# Fitting a nanobody to the surface of RidA

The enamine deaminase RidA from Microbacteriaceae presents a site of mixed chemistry. Greasy and aromatic side chains on a helical stretch lie beside loops rich in acidic residues. A binder must cover the nonpolar surface while leaving each polar group either a partner or access to water.

Target sequence: MTTLTIGPDRQAIVTTLWTPFYESSGVPAAIRDGDVLRATGHTGEDEDLTFSADAAHQIRRTFVNLGGTLQEAGFAWADVVELRSFHVGLRDQAEALQAIADEFLGRPLPAWTAVGVPELWDEGSVVEMSCTAVRRGR

Starting nanobody sequence: DVQLVESGGGVVQPGGSLRLSCVASGYLSSFDVLGWYRQAPGKEREKVAHITWDGSTGYADSAKGRFTISRDESKNTVYLQMNSLRPEDTAAYYCRAAVRRFGREYWGQGTLVTVSS

Folding the sequences together gives this model.
Amino acid sequence: MTTLTIGPDRQAIVTTLWTPFYESSGVPAAIRDGDVLRATGHTGEDEDLTFSADAAHQIRRTFVNLGGTLQEAGFAWADVVELRSFHVGLRDQAEALQAIADEFLGRPLPAWTAVGVPELWDEGSVVEMSCTAVRRGR
Amino acid sequence: DVQLVESGGGVVQPGGSLRLSCVASGYLSSFDVLGWYRQAPGKEREKVAHITWDGSTGYADSAKGRFTISRDESKNTVYLQMNSLRPEDTAAYYCRAAVRRFGREYWGQGTLVTVSS
Repeated sequence: MTTLTIGPDRQAIVTTLWTPFYESSGVPAAIRDGDVLRATGHTGEDEDLTFSADAAHQIRRTFVNLGGTLQEAGFAWADVVELRSFHVGLRDQAEALQAIADEFLGRPLPAWTAVGVPELWDEGSVVEMSCTAVRRGR
Repeated sequence: DVQLVESGGGVVQPGGSLRLSCVASGYLSSFDVLGWYRQAPGKEREKVAHITWDGSTGYADSAKGRFTISRDESKNTVYLQMNSLRPEDTAAYYCRAAVRRFGREYWGQGTLVTVSS
């Protein structure tokens, strides 16, 4: 993992697997500003950057991928205060989304906006999530 | 545009070994994932192995312990060392290179591997 100081108590978080993407695009995996982390949208690809035809699998992978960035940045799922998710076929995903989210998120759930969209950037991608996480004094 | 060219395929007896090579026209370091896939006649293409930017590897269950993926940045080449070959490994083998989000994936034209007694 590489952190880049971009201001007083502000860093760009570039996880090891994110390095080539950051170098080509300038988009880090997250920005940490003090005790606040703002994660870039993460998608549900497998480790080989392929997308399963099973939407539930992509939902789980999205949580795993975003969770990896949280962990490398020193945050936990319990620190997440806002979640935004974008779905191709949201209504068909709703039951799986709730069940899988319960495995990663504690109650009460974070502030959560989930929206249906016509497409995401990568062909075959049907789930994308970004979040804001806050840790006080840790 | 990126081109991938596989080589090293051929006919081999069961138990034999082959080393496949895939030469890229672009830098290997610009890809987040490099991999090998295969497709037997009448079957769907399936993953064999992948290697990520940081050197982590993953293998299909059918390949574990027998196949090794590696790369050589100086030659812009990714390799698949295949040992203990079996008739069921007979397939066209394809090289894949992929980039994370906003990126693209690229495929080679394939190299044929035949394992026959």

Residues are numbered sequentially along each chain, without an antibody scheme. All structures and binding outcomes here are predictions drawn from a modeled interface, and none is measured. Each design is built from, and compared with, the best one so far, called the baseline.

## CDR3 and the target's acidic residues

Design 1 makes two changes in CDR3, R100I and R101K. It would seem that the pair leaves predicted affinity for the target lower. In the baseline, the binder's Arg100 rests against target Trp18, Phe21 and Leu49 and forms a salt bridge with Glu45. Its neighbor Arg101 touches target Phe21, hydrogen-bonds to the Gly41 backbone and pairs with Glu128. Isoleucine has no charge, and lysine lacks arginine's broad hydrogen-bonding head, but the variant cannot be placed reliably enough to show which contacts suffer.

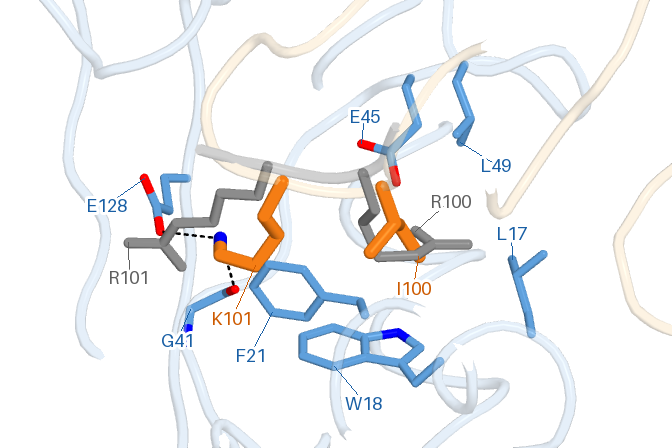
R100I and R101K near target Trp18, Phe21, Glu45 and Glu128, with old side chains in gray, new ones in orange and target residues in blue. Each close-up shows one of several predicted models, with close polar atoms joined by dashes; the discussion ignores those that don't recur across predictions.

Design 2 makes R100I alone. This variant's predicted engagement with the target likely fades. Again no dependable pose emerges, so replacing Arg100 is enough to unsettle the starting model. In this setting, its salt bridge to target Glu45 may help position the loop.

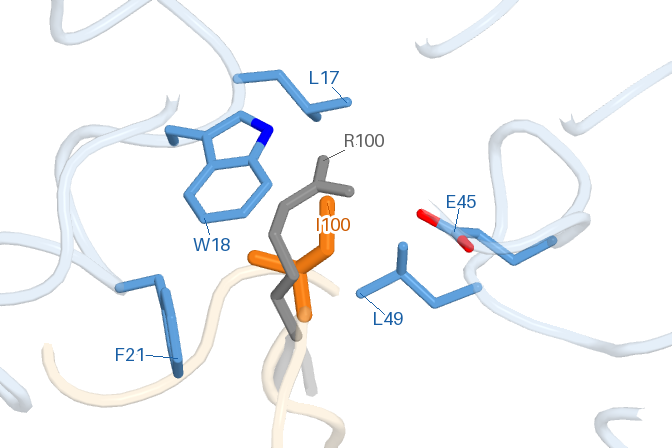
R100I beside target Leu17, Trp18, Phe21, Glu45 and Leu49.

Design 3 introduces G103D in CDR3. Against the baseline, it likely ties on predicted binding. The glycine only grazes target Trp121 and Asp122, whereas the aspartate contacts Asp122 and Glu123 and makes backbone-mediated hydrogen bonds with them. Repulsion from those same acids plausibly cancels the gain. The starting nanobody remains the baseline.

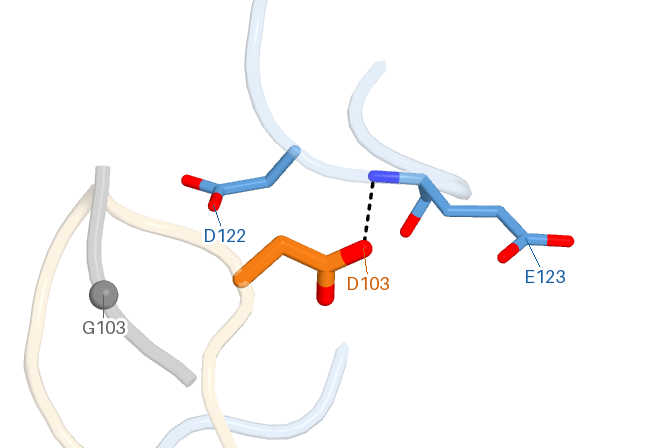
G103D near target Asp122 and Glu123, with the old binder laid onto the new pose.

## Around the target's helical stretch

Design 4 combines W53R in CDR2 with F102W in CDR3. Together they would seem to leave computed affinity about where it was. The binder's Trp53 lies against target Thr19 and Pro20, while arginine keeps only Pro20. Trp102 retains phenylalanine's contacts with target Phe21 and Trp121, reaches Ser25 and adds a backbone hydrogen bond to Asp122. Elsewhere, binder Arg101 gains target Trp18, but binder Asp54 and Arg100 lose target Thr16 and Phe21, respectively. Gains and losses may balance, and the pair is set aside.

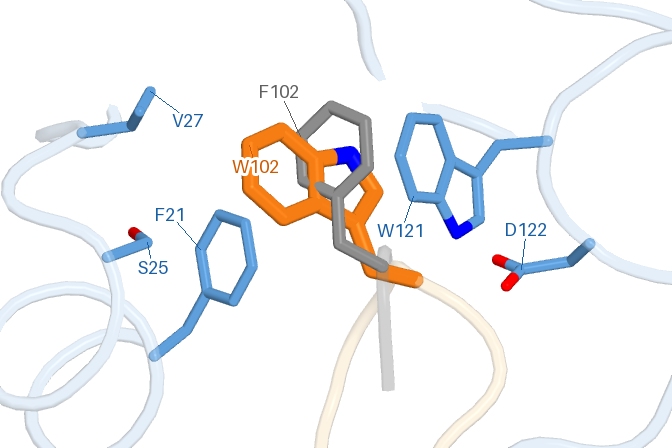
F102W among target Phe21, Ser25, Val27, Trp121 and Asp122.

Design 5 pairs F102W with D32N in CDR1. The variant's modeled engagement likely intensifies. Asn32 keeps aspartate's contacts with target Pro20 and Leu49 and adds a hydrogen bond to the Leu17 backbone, which suits an amide able to donate where a carboxylate cannot. The larger ring of Trp102 meets target Phe21, Val27 and Trp121, and its backbone bonds to Asp122. Binder Arg101 again gains target Trp18 as binder Arg100 loses Phe21. This comparison cannot divide the credit, and both changes enter the baseline.

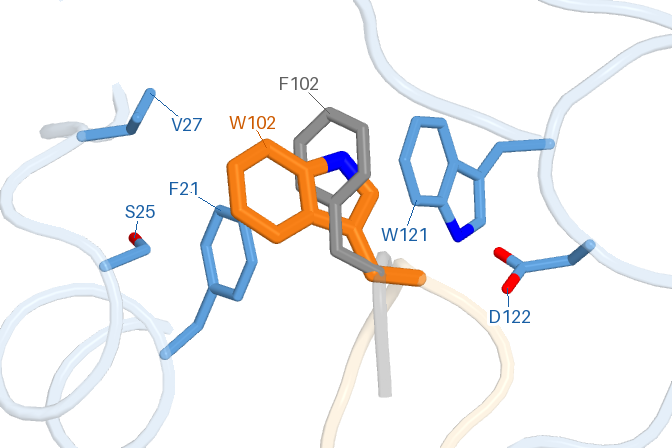
F102W with target Phe21, Val27, Trp121 and Asp122.

Design 6 makes R96Y at the base of CDR3. Against the new baseline, it likely loses on predicted binding. Arg96 hydrogen-bonds to the backbone of target Asp48 and Leu49. The tyrosine variant has no trustworthy pose, perhaps because a rigid ring with a single hydroxyl cannot reproduce arginine's bonding geometry.

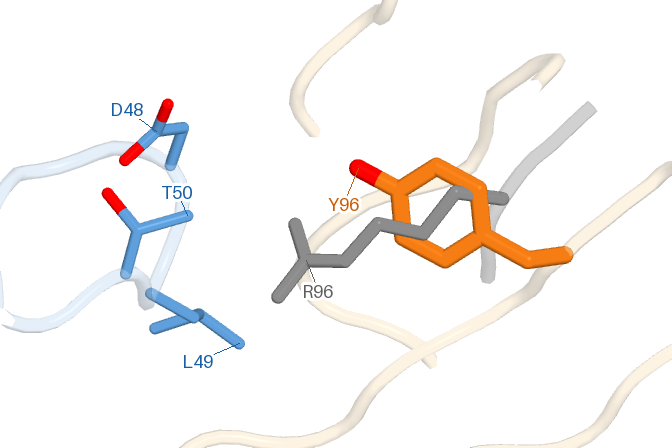
R96Y beside target Asp48, Leu49 and Thr50.

Design 7 applies W53R by itself. It would seem that this change leaves predicted affinity higher. Trp53 in this baseline touches target Thr16, Thr19 and Pro20, and arginine keeps the latter two. Binder Val99 gains target Pro20, while binder Arg100 loses a hydrogen bond to the target's Leu17 backbone. These contacts do not clearly explain the improvement, but W53R is carried forward. The new baseline differs from design 4 only by D32N, which suggests that Asn32 contributes.

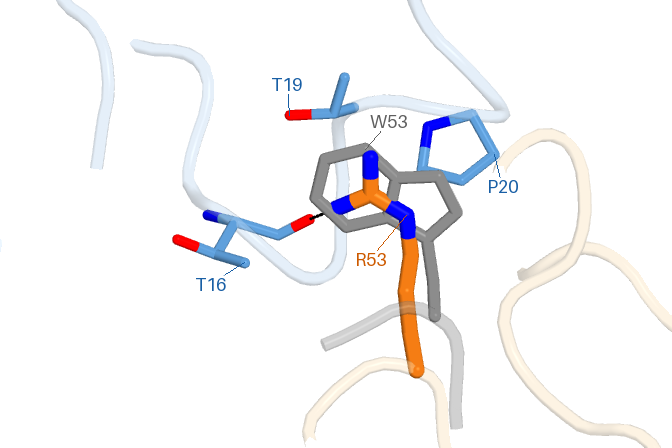
W53R near target Thr16, Thr19 and Pro20.

## CDR3 over target Phe21 and the nearby loops

Design 8 returns to R100I. The variant's predicted engagement likely intensifies, and by a wide margin. Arg100 at this stage contacts target Trp18 and Leu49 and pairs with Glu45. Isoleucine gives up the salt bridge but nestles among target Leu17, Trp18, Phe21 and Leu49, and binder Arg104 also gains Phe21. A branched hydrocarbon appears to suit this greasy cluster, and R100I joins the baseline.

The same change hurts in design 2, so its value depends on its surroundings. Possibly the intervening changes hold the nanobody well enough to make the salt bridge dispensable.

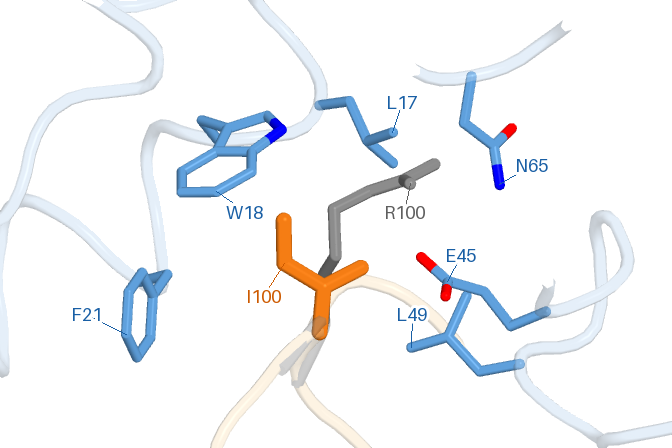
R100I among target Leu17, Trp18, Phe21, Glu45 and Leu49.

Design 9 makes V99P in CDR3. Against the baseline, it likely loses heavily on modeled binding. Val99 sits against target Pro20 and Phe21, whereas the proline variant finds no reliable placement. Proline restricts the backbone and removes its amide hydrogen, which may distort the loop.

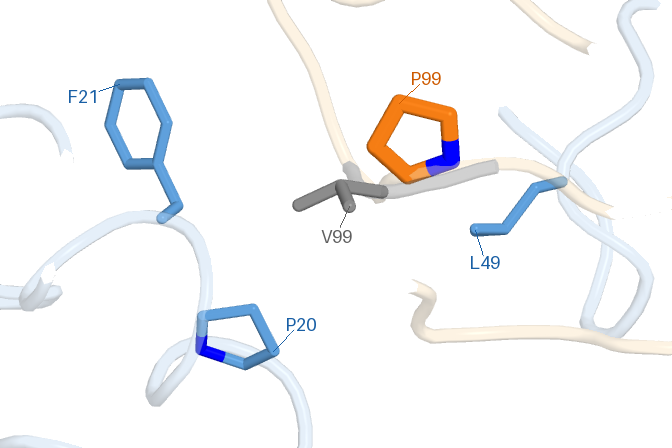
V99P near target Pro20, Phe21 and Leu49.

Design 10 combines R96S and A98D in CDR3. These changes would seem to leave predicted affinity far lower. Serine is probably too short for Arg96's bonds to the backbone of target Asp48 and Leu49, and aspartate puts a charge where Ala98 meets that nonpolar leucine. The pose is uncertain, and either change or both could be responsible.

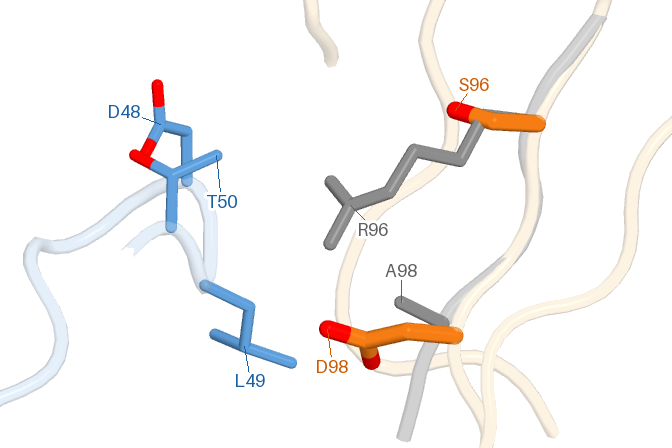
R96S and A98D near target Asp48, Leu49 and Thr50, with the variant laid onto the earlier design's pose.

Design 11 revisits G103D. The variant's computed engagement likely remains steady. Gly103 now already makes a backbone hydrogen bond to target Asp122. Aspartate keeps it, presses against Asp122 and bonds to the Glu123 backbone, while binder Arg101 gains a salt bridge to Asp122. Bringing like charges together may again offset the additions, and glycine stays.

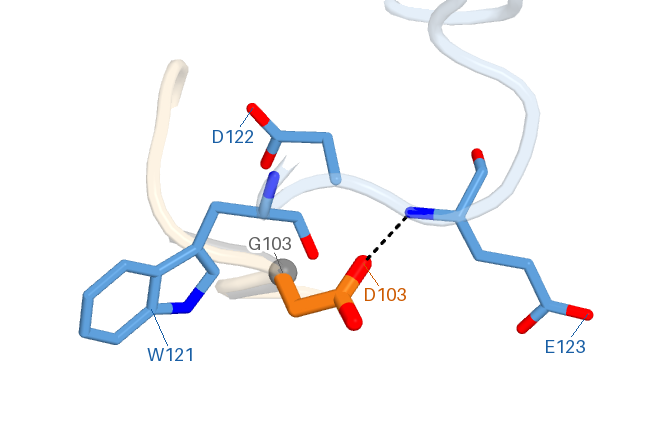
G103D beside target Trp121, Asp122 and Glu123.

## The surface spanning target Phe21, Asp48 and Leu49

Design 12 joins V33R in CDR1 with R104L in CDR3. Against the baseline, the pair likely loses badly on predicted binding. Val33 fits against target Asp48 and Leu49, while Arg104 touches target Phe21 and hydrogen-bonds to Ser24. Arginine may crowd the first spot, and leucine's side chain cannot hydrogen-bond at the second. With no credible pose and neither change tested alone, the cause stays open.

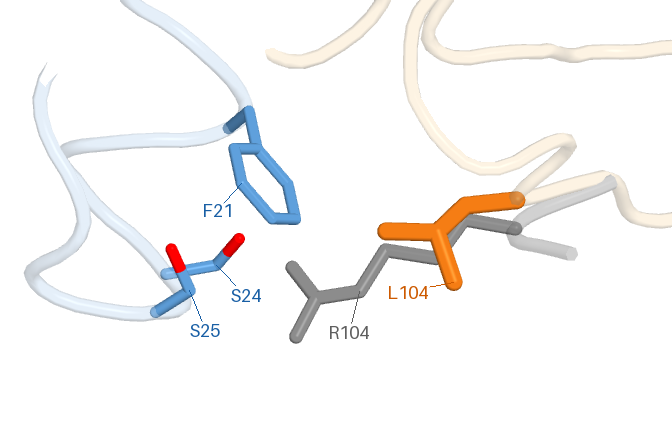
R104L near target Phe21, Ser24 and Ser25, with the variant laid onto the earlier design's pose.

Design 13 makes A98H in CDR3. It would seem that this leaves modeled affinity much lower. Histidine touches target Leu49 just as alanine does, and binder Arg104 gains packing against target Ser24, so the contacts do not explain the drop. One inference, consistent with the design containing A98D, is that this position prefers something small and nonpolar.

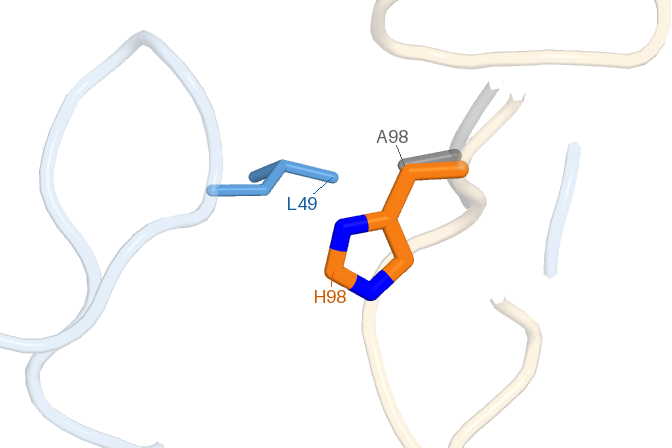
A98H against target Leu49.

Design 14 combines I100K and R101I in CDR3. The variant's predicted engagement likely fades sharply. Lys100 restores the salt bridge to target Glu45 and keeps Leu17 and Trp18, but lets go of Phe21 and Leu49. Ile101 holds only target Phe21, losing arginine's links to Trp18, Gly41 and Glu128. Binder Val99 also slips off target Pro20 and Phe21, and binder Trp102 off Val27. Reversing the nonpolar and charged positions appears to mismatch the surface, though neither change is isolated.

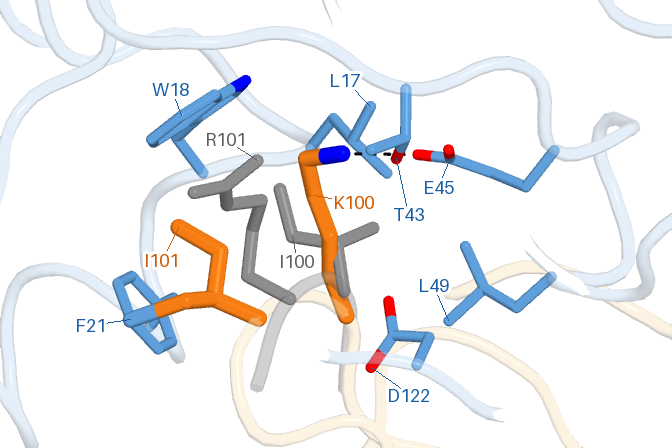
I100K and R101I near target Leu17, Trp18, Phe21, Glu45 and Leu49.

Design 15 makes V33Y in CDR1. Against the baseline, it likely loses a great deal of predicted binding. Tyrosine retains valine's contacts with target Asp48 and Leu49. However, the binder's framework Lys47 loses its salt bridge to Asp48, and His50 in CDR2 loses contact with that same residue. The bulky ring may disrupt its neighbors' fit while preserving its own contacts.

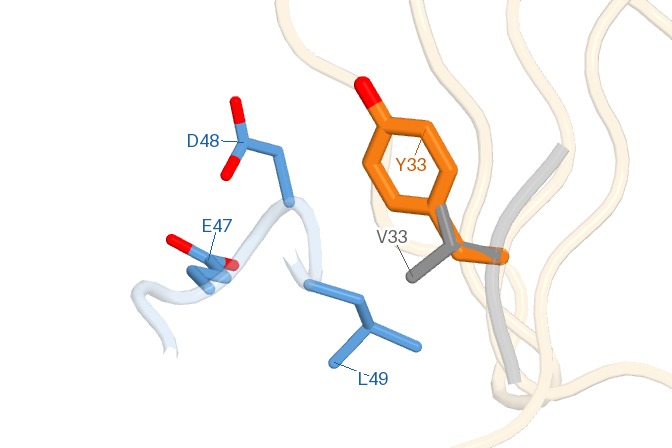
V33Y beside target Glu47, Asp48 and Leu49.

## The whole interface

The best overall is design 8, which carries D32N, W53R, R100I and F102W. It is predicted to bind far better than the starting nanobody, and its interface is modeled with confidence.

Final nanobody sequence: DVQLVESGGGVVQPGGSLRLSCVASGYLSSFNVLGWYRQAPGKEREKVAHITRDGSTGYADSAKGRFTISRDESKNTVYLQMNSLRPEDTAAYYCRAAVIRWGREYWGQGTLVTVSS

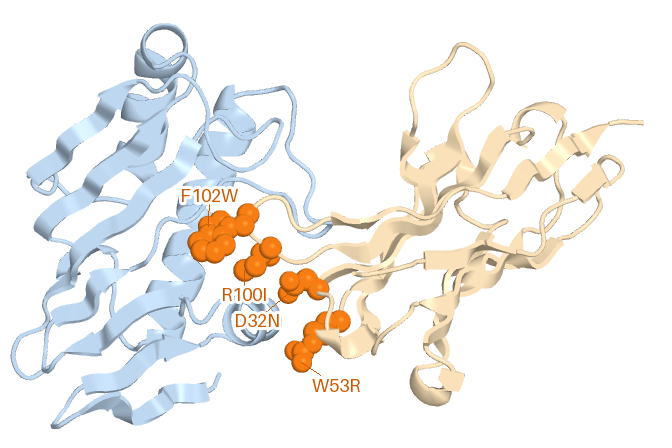
The final complex, with the target in pale blue, the binder in pale orange and the side chains changed from the start as orange spheres.

The predictions favor nonpolar cover for the target's helical patch. Binder Val99 lies over Pro20 and Phe21, Ile100 fits the cluster around Trp18 once the other changes are present, and an aromatic ring at position 102 spans target Phe21 and Trp121. Nearby, they favor a neutral hydrogen-bond donor at binder position 32 and, in that setting, arginine at 53.

The favored polar contacts come largely from long, basic side chains. Binder Arg96 reaches the backbone of target Asp48 and Leu49, Arg101 reaches target Gly41 and Glu128, Lys47 pairs with target Asp48, and Arg104 bonds to target Ser24. Of these, only Arg96 is tested alone.

Binder positions 33 and 98, which face target Leu49, fare best when small and nonpolar. The predictions argue against bulk there and against proline at 99, and they show no benefit from an acid at 103 beside the target's own acidic loop.